# Nanobody mutants against a HipA N-terminal domain

The target is a bacterial HipA N-terminal subdomain 1 domain-containing protein.

Target sequence: MKQAGIFVNDVFCGILTEDEEGFHFAYDKSYLERKDAAPVSPTMPLTQRQYDKEMMFPVFDGLIPEGWLLDIASSSWKINPRDRMSLLMACCKDCIGNISVKPMSHE

Starting nanobody, numbered sequentially along its chain: QVQLQESGGGLVQPGGSLRLSCAASGSNFKDYNHGWYRQDPGKGRELVALIFYDGGTFYAGSVKGRFTISRDNAKNTVYLEMSSLKPEDTAVYYCNAILYFGFGRTEDFWGQGTQVTVSS

Here is the predicted structure of the unmutated complex.
Amino acid sequence: MKQAGIFVNDVFCGILTEDEEGFHFAYDKSYLERKDAAPVSPTMPLTQRQYDKEMMFPVFDGLIPEGWLLDIASSSWKINPRDRMSLLMACCKDCIGNISVKPMSHE
Amino acid sequence: QVQLQESGGGLVQPGGSLRLSCAASGSNFKDYNHGWYRQDPGKGRELVALIFYDGGTFYAGSVKGRFTISRDNAKNTVYLEMSSLKPEDTAVYYCNAILYFGFGRTEDFWGQGTQVTVSS
């Protein structure tokens, strides 16, 4: 099981989970209470707390480099390019735009 | 079902330190992610720190470097070590436990809170 924190405009938004059932995203309850909360995606509105898919959510998958850049990045980190969760956590720590991904600290 | 009880709050001077404890009762403590949140009256709760089931941690920017979250699976207890406390850290601190299950089965449990007051 793999988990990462999802941040929107530097505010903790929710937890992305990969397990044997697929990919799951849950908004943090404190995020849902904010007046300034924005949904992570138009397809994942704040009216529903949790979303489930067999594949990585398109909004997060789109943050991962594509093509030959992916091949170079995955070789550098020695990550299977089919492991979208590990790639997301490795390449998107300080993402450009309003969404960022923070893996668990294992220092 | 998980029940959480915070302790260790109190009055402290700026620059001081406190250790908050969160005792958990119920099954499967080691499977949960835990968090500390804080709340001023009339405002929403703010994330302070998270500790994942595997020991991974995350801190809000406002407390990074000053606060340390830890867990003791043998004692079913989560800690928040707070140092270099500032008046803006004054809040009720809530312990939280989250078990992430897919398909709408995610469960959250909250403690009753402990007051931390940072004042000279």

All structures and changes in binding described here are computed predictions, not measurements.

## The CDR3 loop

Problem: The starting nanobody is the first reference. What does F103Y, which adds a hydroxyl to an aromatic ring in CDR3, do to it?

Solution: The mutant ranks about level with the reference and is not kept. Like Phe103, the tyrosine rests against the target's Glu21, His24 and Asp52. It gains a hydrogen bond to the Glu21 backbone, but its own backbone bond to Asp52 goes, as does the salt bridge from the binder's Arg105 to Glu21. These changes may cancel.

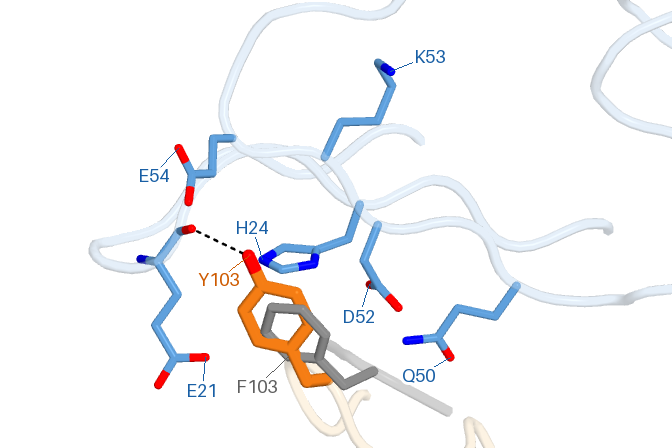
F103Y near Glu21, His24 and Asp52, with the old side chain gray, the new one orange and target residues blue. Only one of the repeated predictions is pictured each time, with dashes for its possible hydrogen bonds; the discussion ignores those that don't recur across predictions.

Problem: How does F101V, two residues earlier, compare?

Solution: It ranks lower. The binder's Phe101 hydrogen-bonds to the target's Gln50 through its backbone, which valine could also do, yet the mutant has no reliable binding pose. The contacts do not explain the loss; perhaps a branched side chain alters the loop's shape.

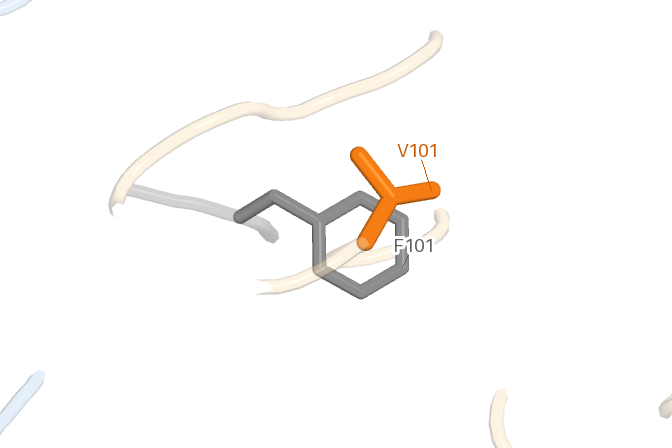
F101V laid onto the reference pose, with no target residue close enough to draw.

## CDR2 and CDR3 across the target's strands

Problem: What comes of combining T57H+F58H+F103D+T106S?

Solution: This mutant ranks far lower, and no dependable complex is predicted. In the reference, Thr57 pairs backbones with the target's Ser105, Phe58 lies against its Phe7 and Lys102, and Thr106 hydrogen-bonds to its Gln50. Histidine makes position 58 more polar, while Asp103 would bring a negative charge near the target's Glu21 and Asp52. Either could hurt, but their effects cannot be separated.

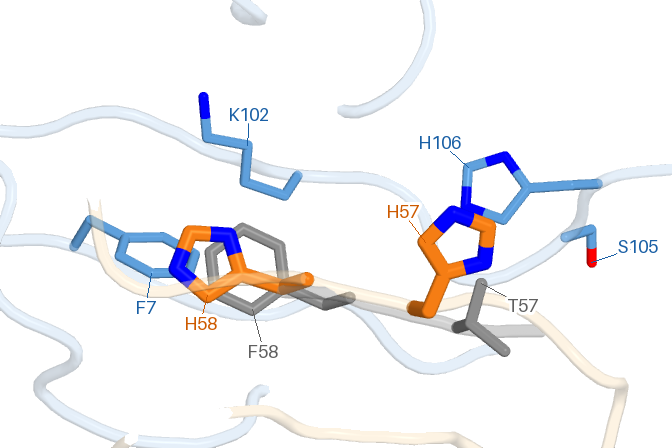
T57H and F58H with the target's Phe7, Lys102, Ser105 and His106.

Problem: Where does L50M+F52Y+T57I+D108N place?

Solution: It ranks much lower and lacks a convincing pose. The binder's Leu50 ordinarily meets the target's Phe12, and Phe52 covers its Gln3, Ile15 and Met104. The mutations reshape this largely hydrophobic contact and the side chain at 57. They also remove the charge with which Asp108 pairs with the target's Lys29 and Arg49. No single one can be blamed.

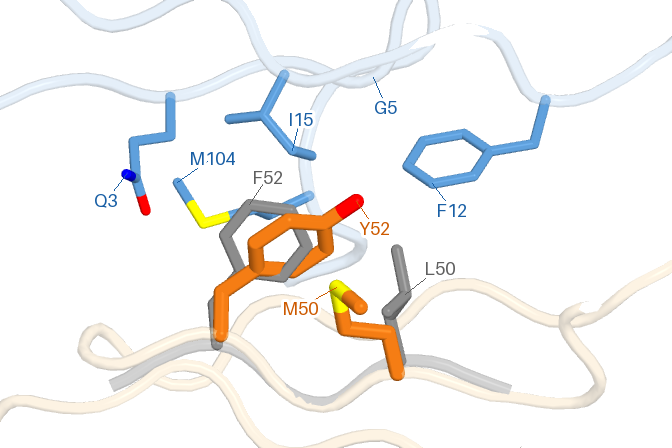
L50M and F52Y laid onto the reference pose, near the target's Gln3, Phe12, Ile15 and Met104.

Problem: What happens when F103K puts a positive charge beside the target's Glu21 and Asp52?

Solution: The ranking is essentially unchanged, so the reference stays. Lys103 gives up the ring's packing on the target's Glu21, His24 and Asp52 and makes a backbone hydrogen bond to Glu21. It forms no salt bridge, and the one from the binder's Arg105 disappears. An aromatic ring appears dispensable here.

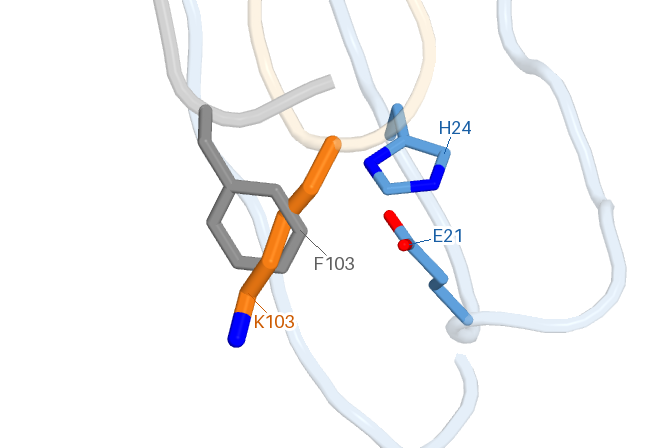
F103K with the target's Glu21 and His24, the old binder laid onto the new pose.

Problem: How does G56R+Y100T+G104F+R105Y fare?

Solution: It ranks far below the reference, with no trustworthy pose. The binder's Gly56 only grazes the target's C-terminal tail, and Gly104 its Gln50 and Asp52; both become bulky. Meanwhile Tyr100, which lay on the target's Ile15 and Ala26, shrinks, and Arg105 loses the charge that paired with Glu21. Crowding or altered loop shape is plausible, but the cause is unresolved.

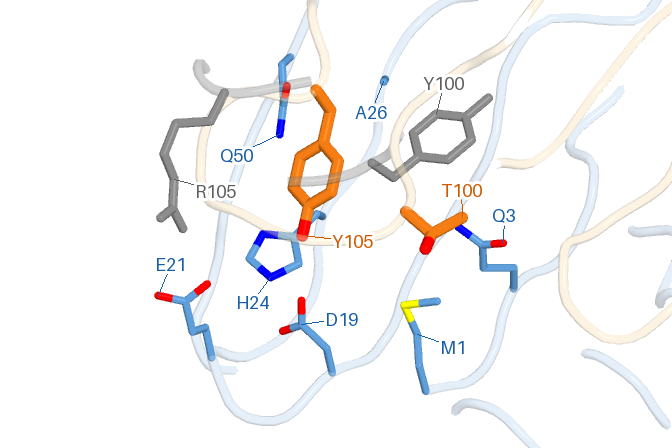
Y100T and R105Y laid onto the reference pose, near the target's Glu21, His24, Ala26 and Gln50.

Problem: What is the effect of F58D+G102R+F103Y+T106I?

Solution: The mutant ranks much lower and cannot be placed confidently on the target. Aspartate replaces the ring that met the target's Phe7 and Lys102, arginine replaces a glycine skimming its His24, Gln50 and Asp52, and isoleucine lacks the hydroxyl Thr106 offered to Gln50. Since F103Y alone is neutral, suspicion falls on the other mutations or the combination.

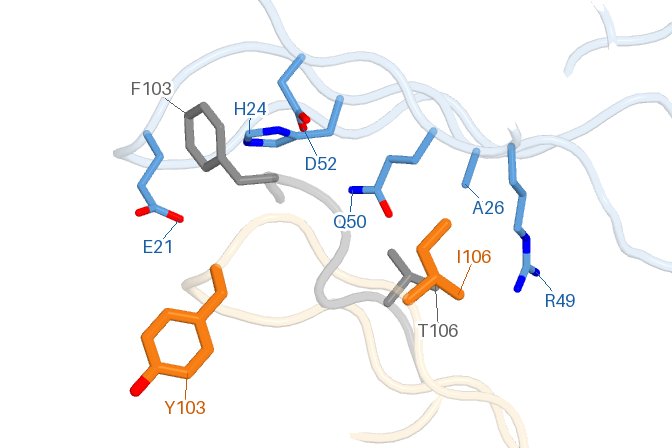
F103Y and T106I laid onto the reference pose, near the target's Glu21, His24, Arg49, Gln50 and Asp52.

Problem: What does L50S do on its own in CDR2?

Solution: It ranks far lower. The binder's Leu50 sits against the target's Phe12, and with serine no credible pose remains. A small polar side chain probably leaves a gap in this hydrophobic patch, and may also withdraw support from neighbouring binder residues.

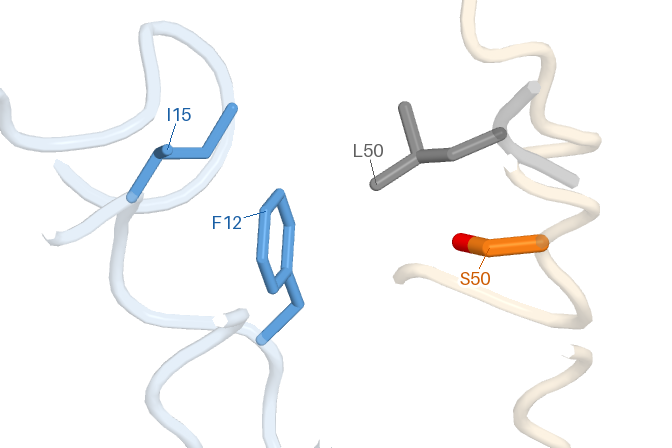
L50S with the target's Phe12 and Ile15.

Problem: How does the charge reversal D54K compare?

Solution: It ranks about the same and is not carried forward. Asp54 merely brushes the target's His106, and Lys54 is similarly loose near its Met1, Met104 and Ser105. The backbone bond from the binder's Thr57 to Ser105 gives way to one from Gly56 to Met104, and Phe52 leaves the target's Gln3. This edge seems to tolerate either charge.

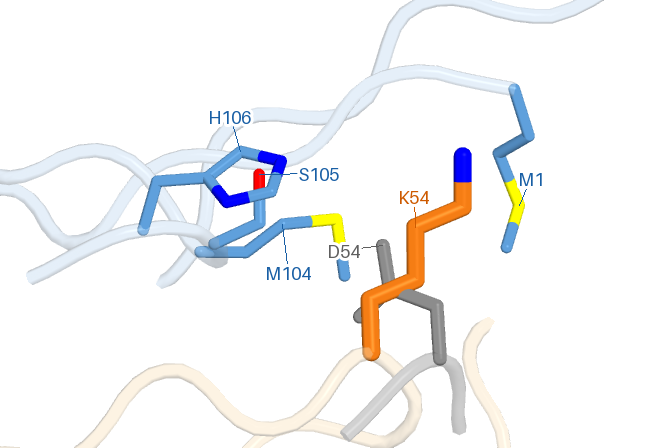
D54K with the target's Met1, Met104, Ser105 and His106.

Problem: What follows when Y100Q replaces a CDR3 ring with an amide?

Solution: The mutant ranks alongside the reference, which is retained. Tyr100's packing on the target's Ile15 and Ala26 is exchanged for a hydrogen bond to Thr17. The binder's Thr106 moves onto Ala26, while Phe103 loses its packing on His24 and Asp52, and Arg105 its salt bridge. CDR3 apparently has several comparable ways to settle.

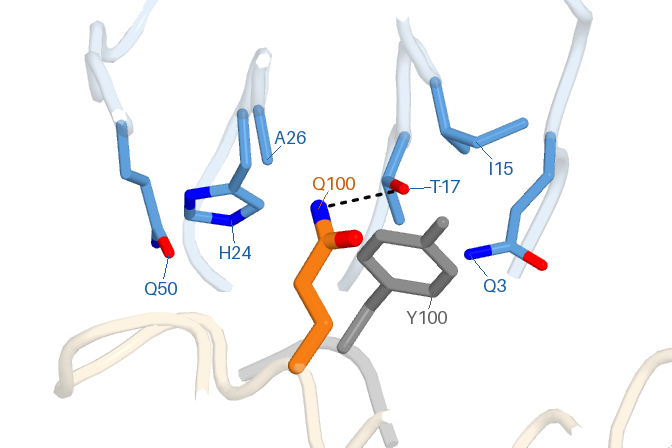
Y100Q with the target's Ile15, Thr17 and Ala26.

Problem: Where does Y53L+D54I+Y100L+D108S rank?

Solution: Far lower, and without a well-defined complex. The binder's Tyr53 had lain against the target's Met1 and hydrogen-bonded to its backbone, something a leucine side chain cannot do. Serine cannot make Asp108's salt bridges to the target's Lys29 and Arg49. Positions 54 and 100 each tolerate another substitution, which makes 53 and 108 suspects without proving either responsible.

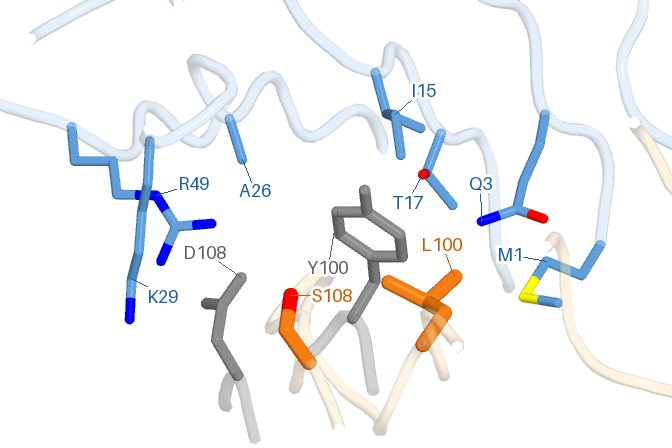
Y100L and D108S with the target's Ile15, Ala26, Lys29 and Arg49.

## CDR1 with its neighbouring loops

Problem: What does N33Q, which lengthens an amide side chain by one carbon, achieve?

Solution: It ranks lower. The binder's Asn33 hydrogen-bonds to the target's Gln3, whereas the mutant yields no reliable pose. Glutamine has the same bonding groups, so the longer, more flexible polar chain may simply fit this spot less well.

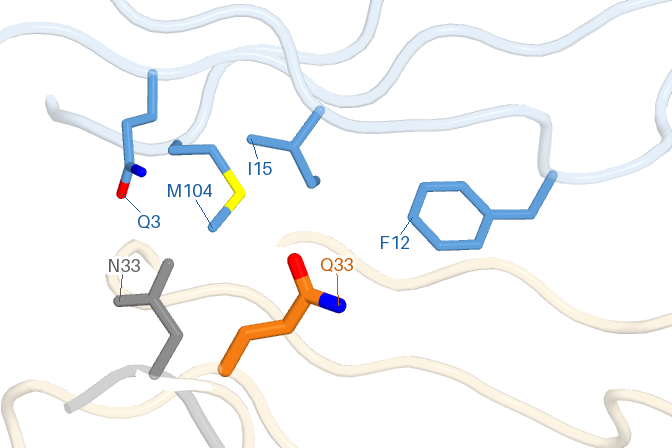
N33Q with the target's Gln3, Phe12, Ile15 and Met104.

Problem: How does N33A+D54E+G55S+F58Y turn out?

Solution: This mutant ranks much lower, its position on the target uncertain. Alanine removes the side-chain bond to the target's Gln3, and tyrosine adds a hydroxyl to the ring beside its Phe7 and Lys102. The binder's Asp54 and Gly55 have little contact with the target's tail, although replacing glycine could strain the CDR2 turn. The individual contributions are unknown.

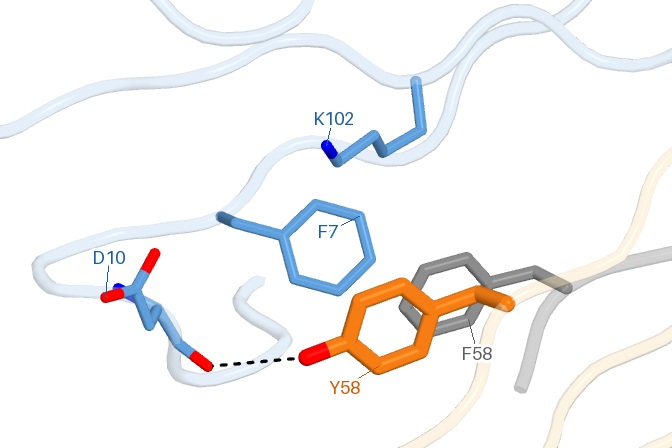
F58Y with the target's Phe7, Asp10 and Lys102.

Problem: What results from N33F+F58L+G104R+R105P?

Solution: The mutant ranks higher and becomes the reference, with all four mutations carried forward. The pose shifts. Where Phe58 met the target's Phe7 and Lys102, Leu58 nestles among its Gly5, Phe7, Phe12 and Met104, a hydrophobic patch well suited to leucine. Phe33 only grazes Gln3, so the former hydrogen bond is not essential.

In CDR3, Arg104 lies against the target's Gln50, and Pro105 trades the Glu21 salt bridge for packing on Ala26 and Arg49, perhaps also stiffening the loop. The binder's Phe103 reaches the target's Met1, Thr17 and Asp19, while Tyr53 and Tyr100 lose their earlier packing. The gain belongs to the combination.

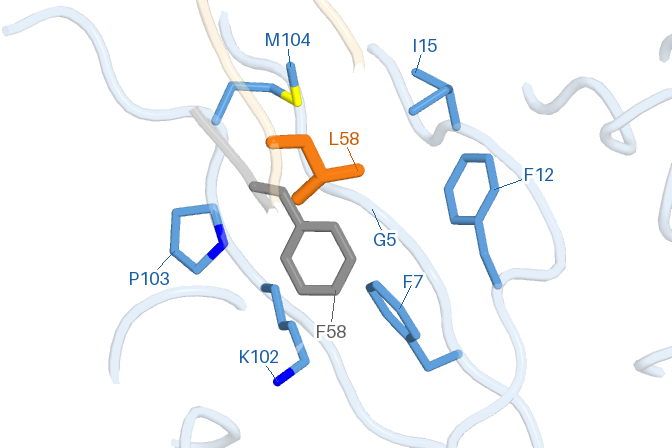
F58L with the target's Gly5, Phe7, Phe12, Lys102 and Met104.

Problem: What happens if L58F restores the original residue in this reference?

Solution: It ranks far lower, and no dependable pose survives. Leu58's contacts with the target's Gly5, Phe7, Phe12 and Met104 evidently matter here. Phenylalanine was accommodated in the starting design, so the likely explanation is that the shifted pose leaves too little room for the ring. This shows that leucine matters alongside the other three mutations, not that it would help alone.

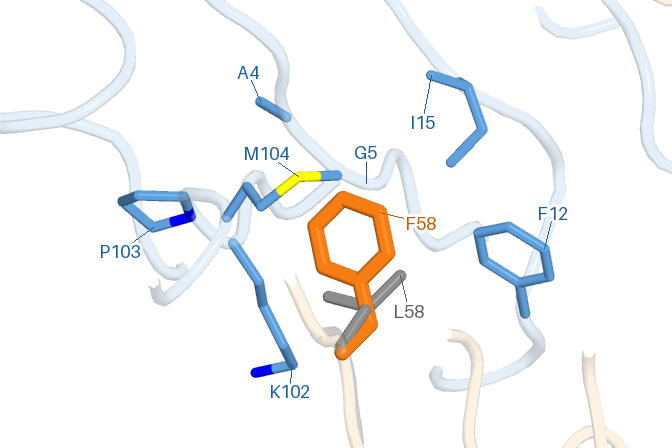
L58F with the target's Gly5, Phe12, Ile15 and Met104.

Problem: How does F52I, another CDR2 mutation, compare?

Solution: It ranks higher and is adopted as the reference. Phe52 spanned the target's Gln3, Ile15 and Met104, while Ile52 keeps only Met104. The binder's Phe33 now settles on Ile15 and Leu58 adds Lys102, although Leu50 loses its packing on Phe12. The smaller hydrophobic side chain probably lets its neighbours fit better.

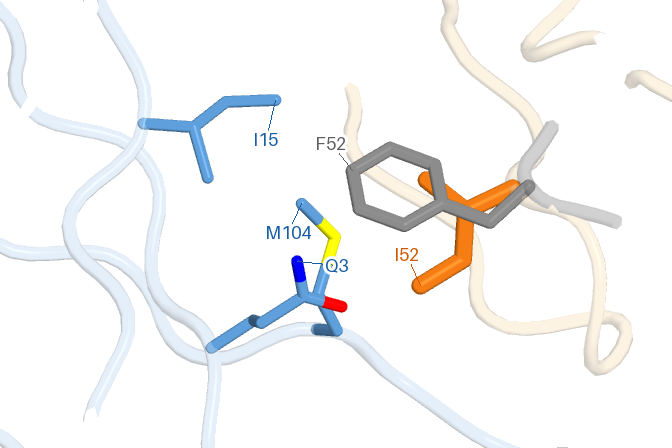
F52I with the target's Gln3, Ile15 and Met104.

Problem: What does F103Y do in this background?

Solution: Once more the ranking holds level, and Phe103 stays. Tyrosine keeps the contacts with the target's Thr17, His24 and Gln50 but drops Asp19. Elsewhere, the binder's Asp54 meets the target's His106, Phe33 leaves Ile15, and Asp108 approaches the like-charged Asp28 of the target. The hydroxyl brings no evident benefit.

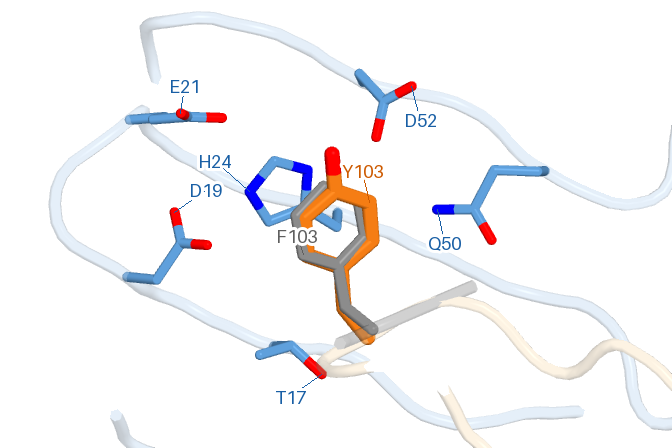
F103Y with the target's Thr17, Asp19, His24 and Gln50.

Problem: What about N28T in CDR1?

Solution: The mutant ranks about equal to the reference and is not kept. Neither asparagine nor threonine at binder position 28 makes lasting contact with the target. Phe33 again leaves the target's Ile15 and Asp108 nears its Asp28, suggesting that these details vary at little cost.

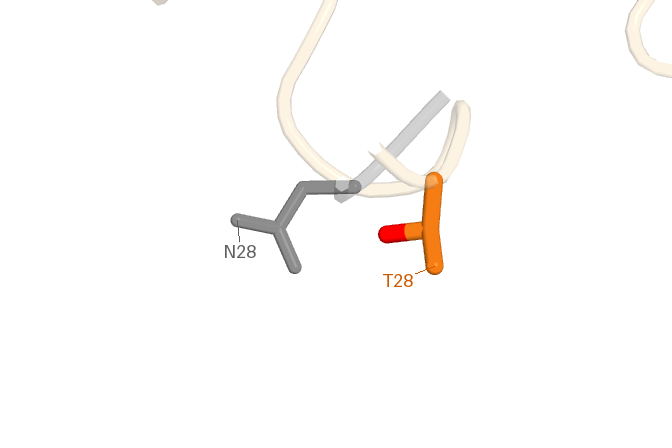
N28T, with no target residue close enough to draw.

## The whole interface

The best design carries N33F+F52I+F58L+G104R+R105P. It ranks far higher than the starting nanobody, and its predicted interface is moderately confident.

Final sequence: QVQLQESGGGLVQPGGSLRLSCAASGSNFKDYFHGWYRQDPGKGRELVALIIYDGGTLYAGSVKGRFTISRDNAKNTVYLEMSSLKPEDTAVYYCNAILYFGFRPTEDFWGQGTQVTVSS

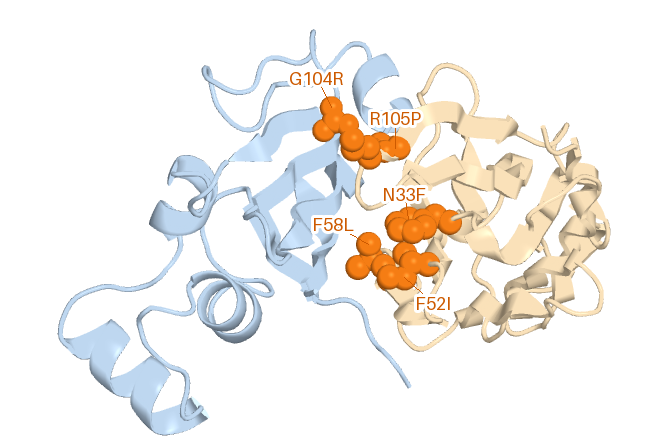
The final complex, with the target pale blue, the binder pale orange and side chains that differ from the start as orange spheres.

The predictions favor closely fitted hydrophobic side chains over the target's Gly5, Phe7, Phe12, Ile15 and Met104. In the final pose that means leucine at binder position 58 and isoleucine at 52, with Phe33 on Ile15 and Leu47 on Phe12. Leu50 is also worth retaining, given the cost of serine in the starting design.

CDR3 covers a more polar surface. Pro105 lies on the target's Ala26 and Arg49, and Arg104 lies along Gln50 and forms a salt bridge with Asp52, though neither mutation is tested alone. Phe103 covers the target's Thr17, Asp19, His24 and Gln50, and tyrosine serves about as well.

Around the rim, the model pairs the binder's Asp108 with Arg49, Glu46 with Arg34, Tyr37 with Asp28 and Asp54 with His106. Tyr53 rests on the target's Met1, and Thr57 pairs backbones with its Ser105. How much each adds is not established.

The predictions argue against phenylalanine at 58 once the pose has shifted and, more mildly, at 52. In the starting pose they disfavor serine at 50, glutamine at 33 and valine at 101. Both combinations that remove Asp108's charge rank far lower, so keeping an acid there is the cautious choice.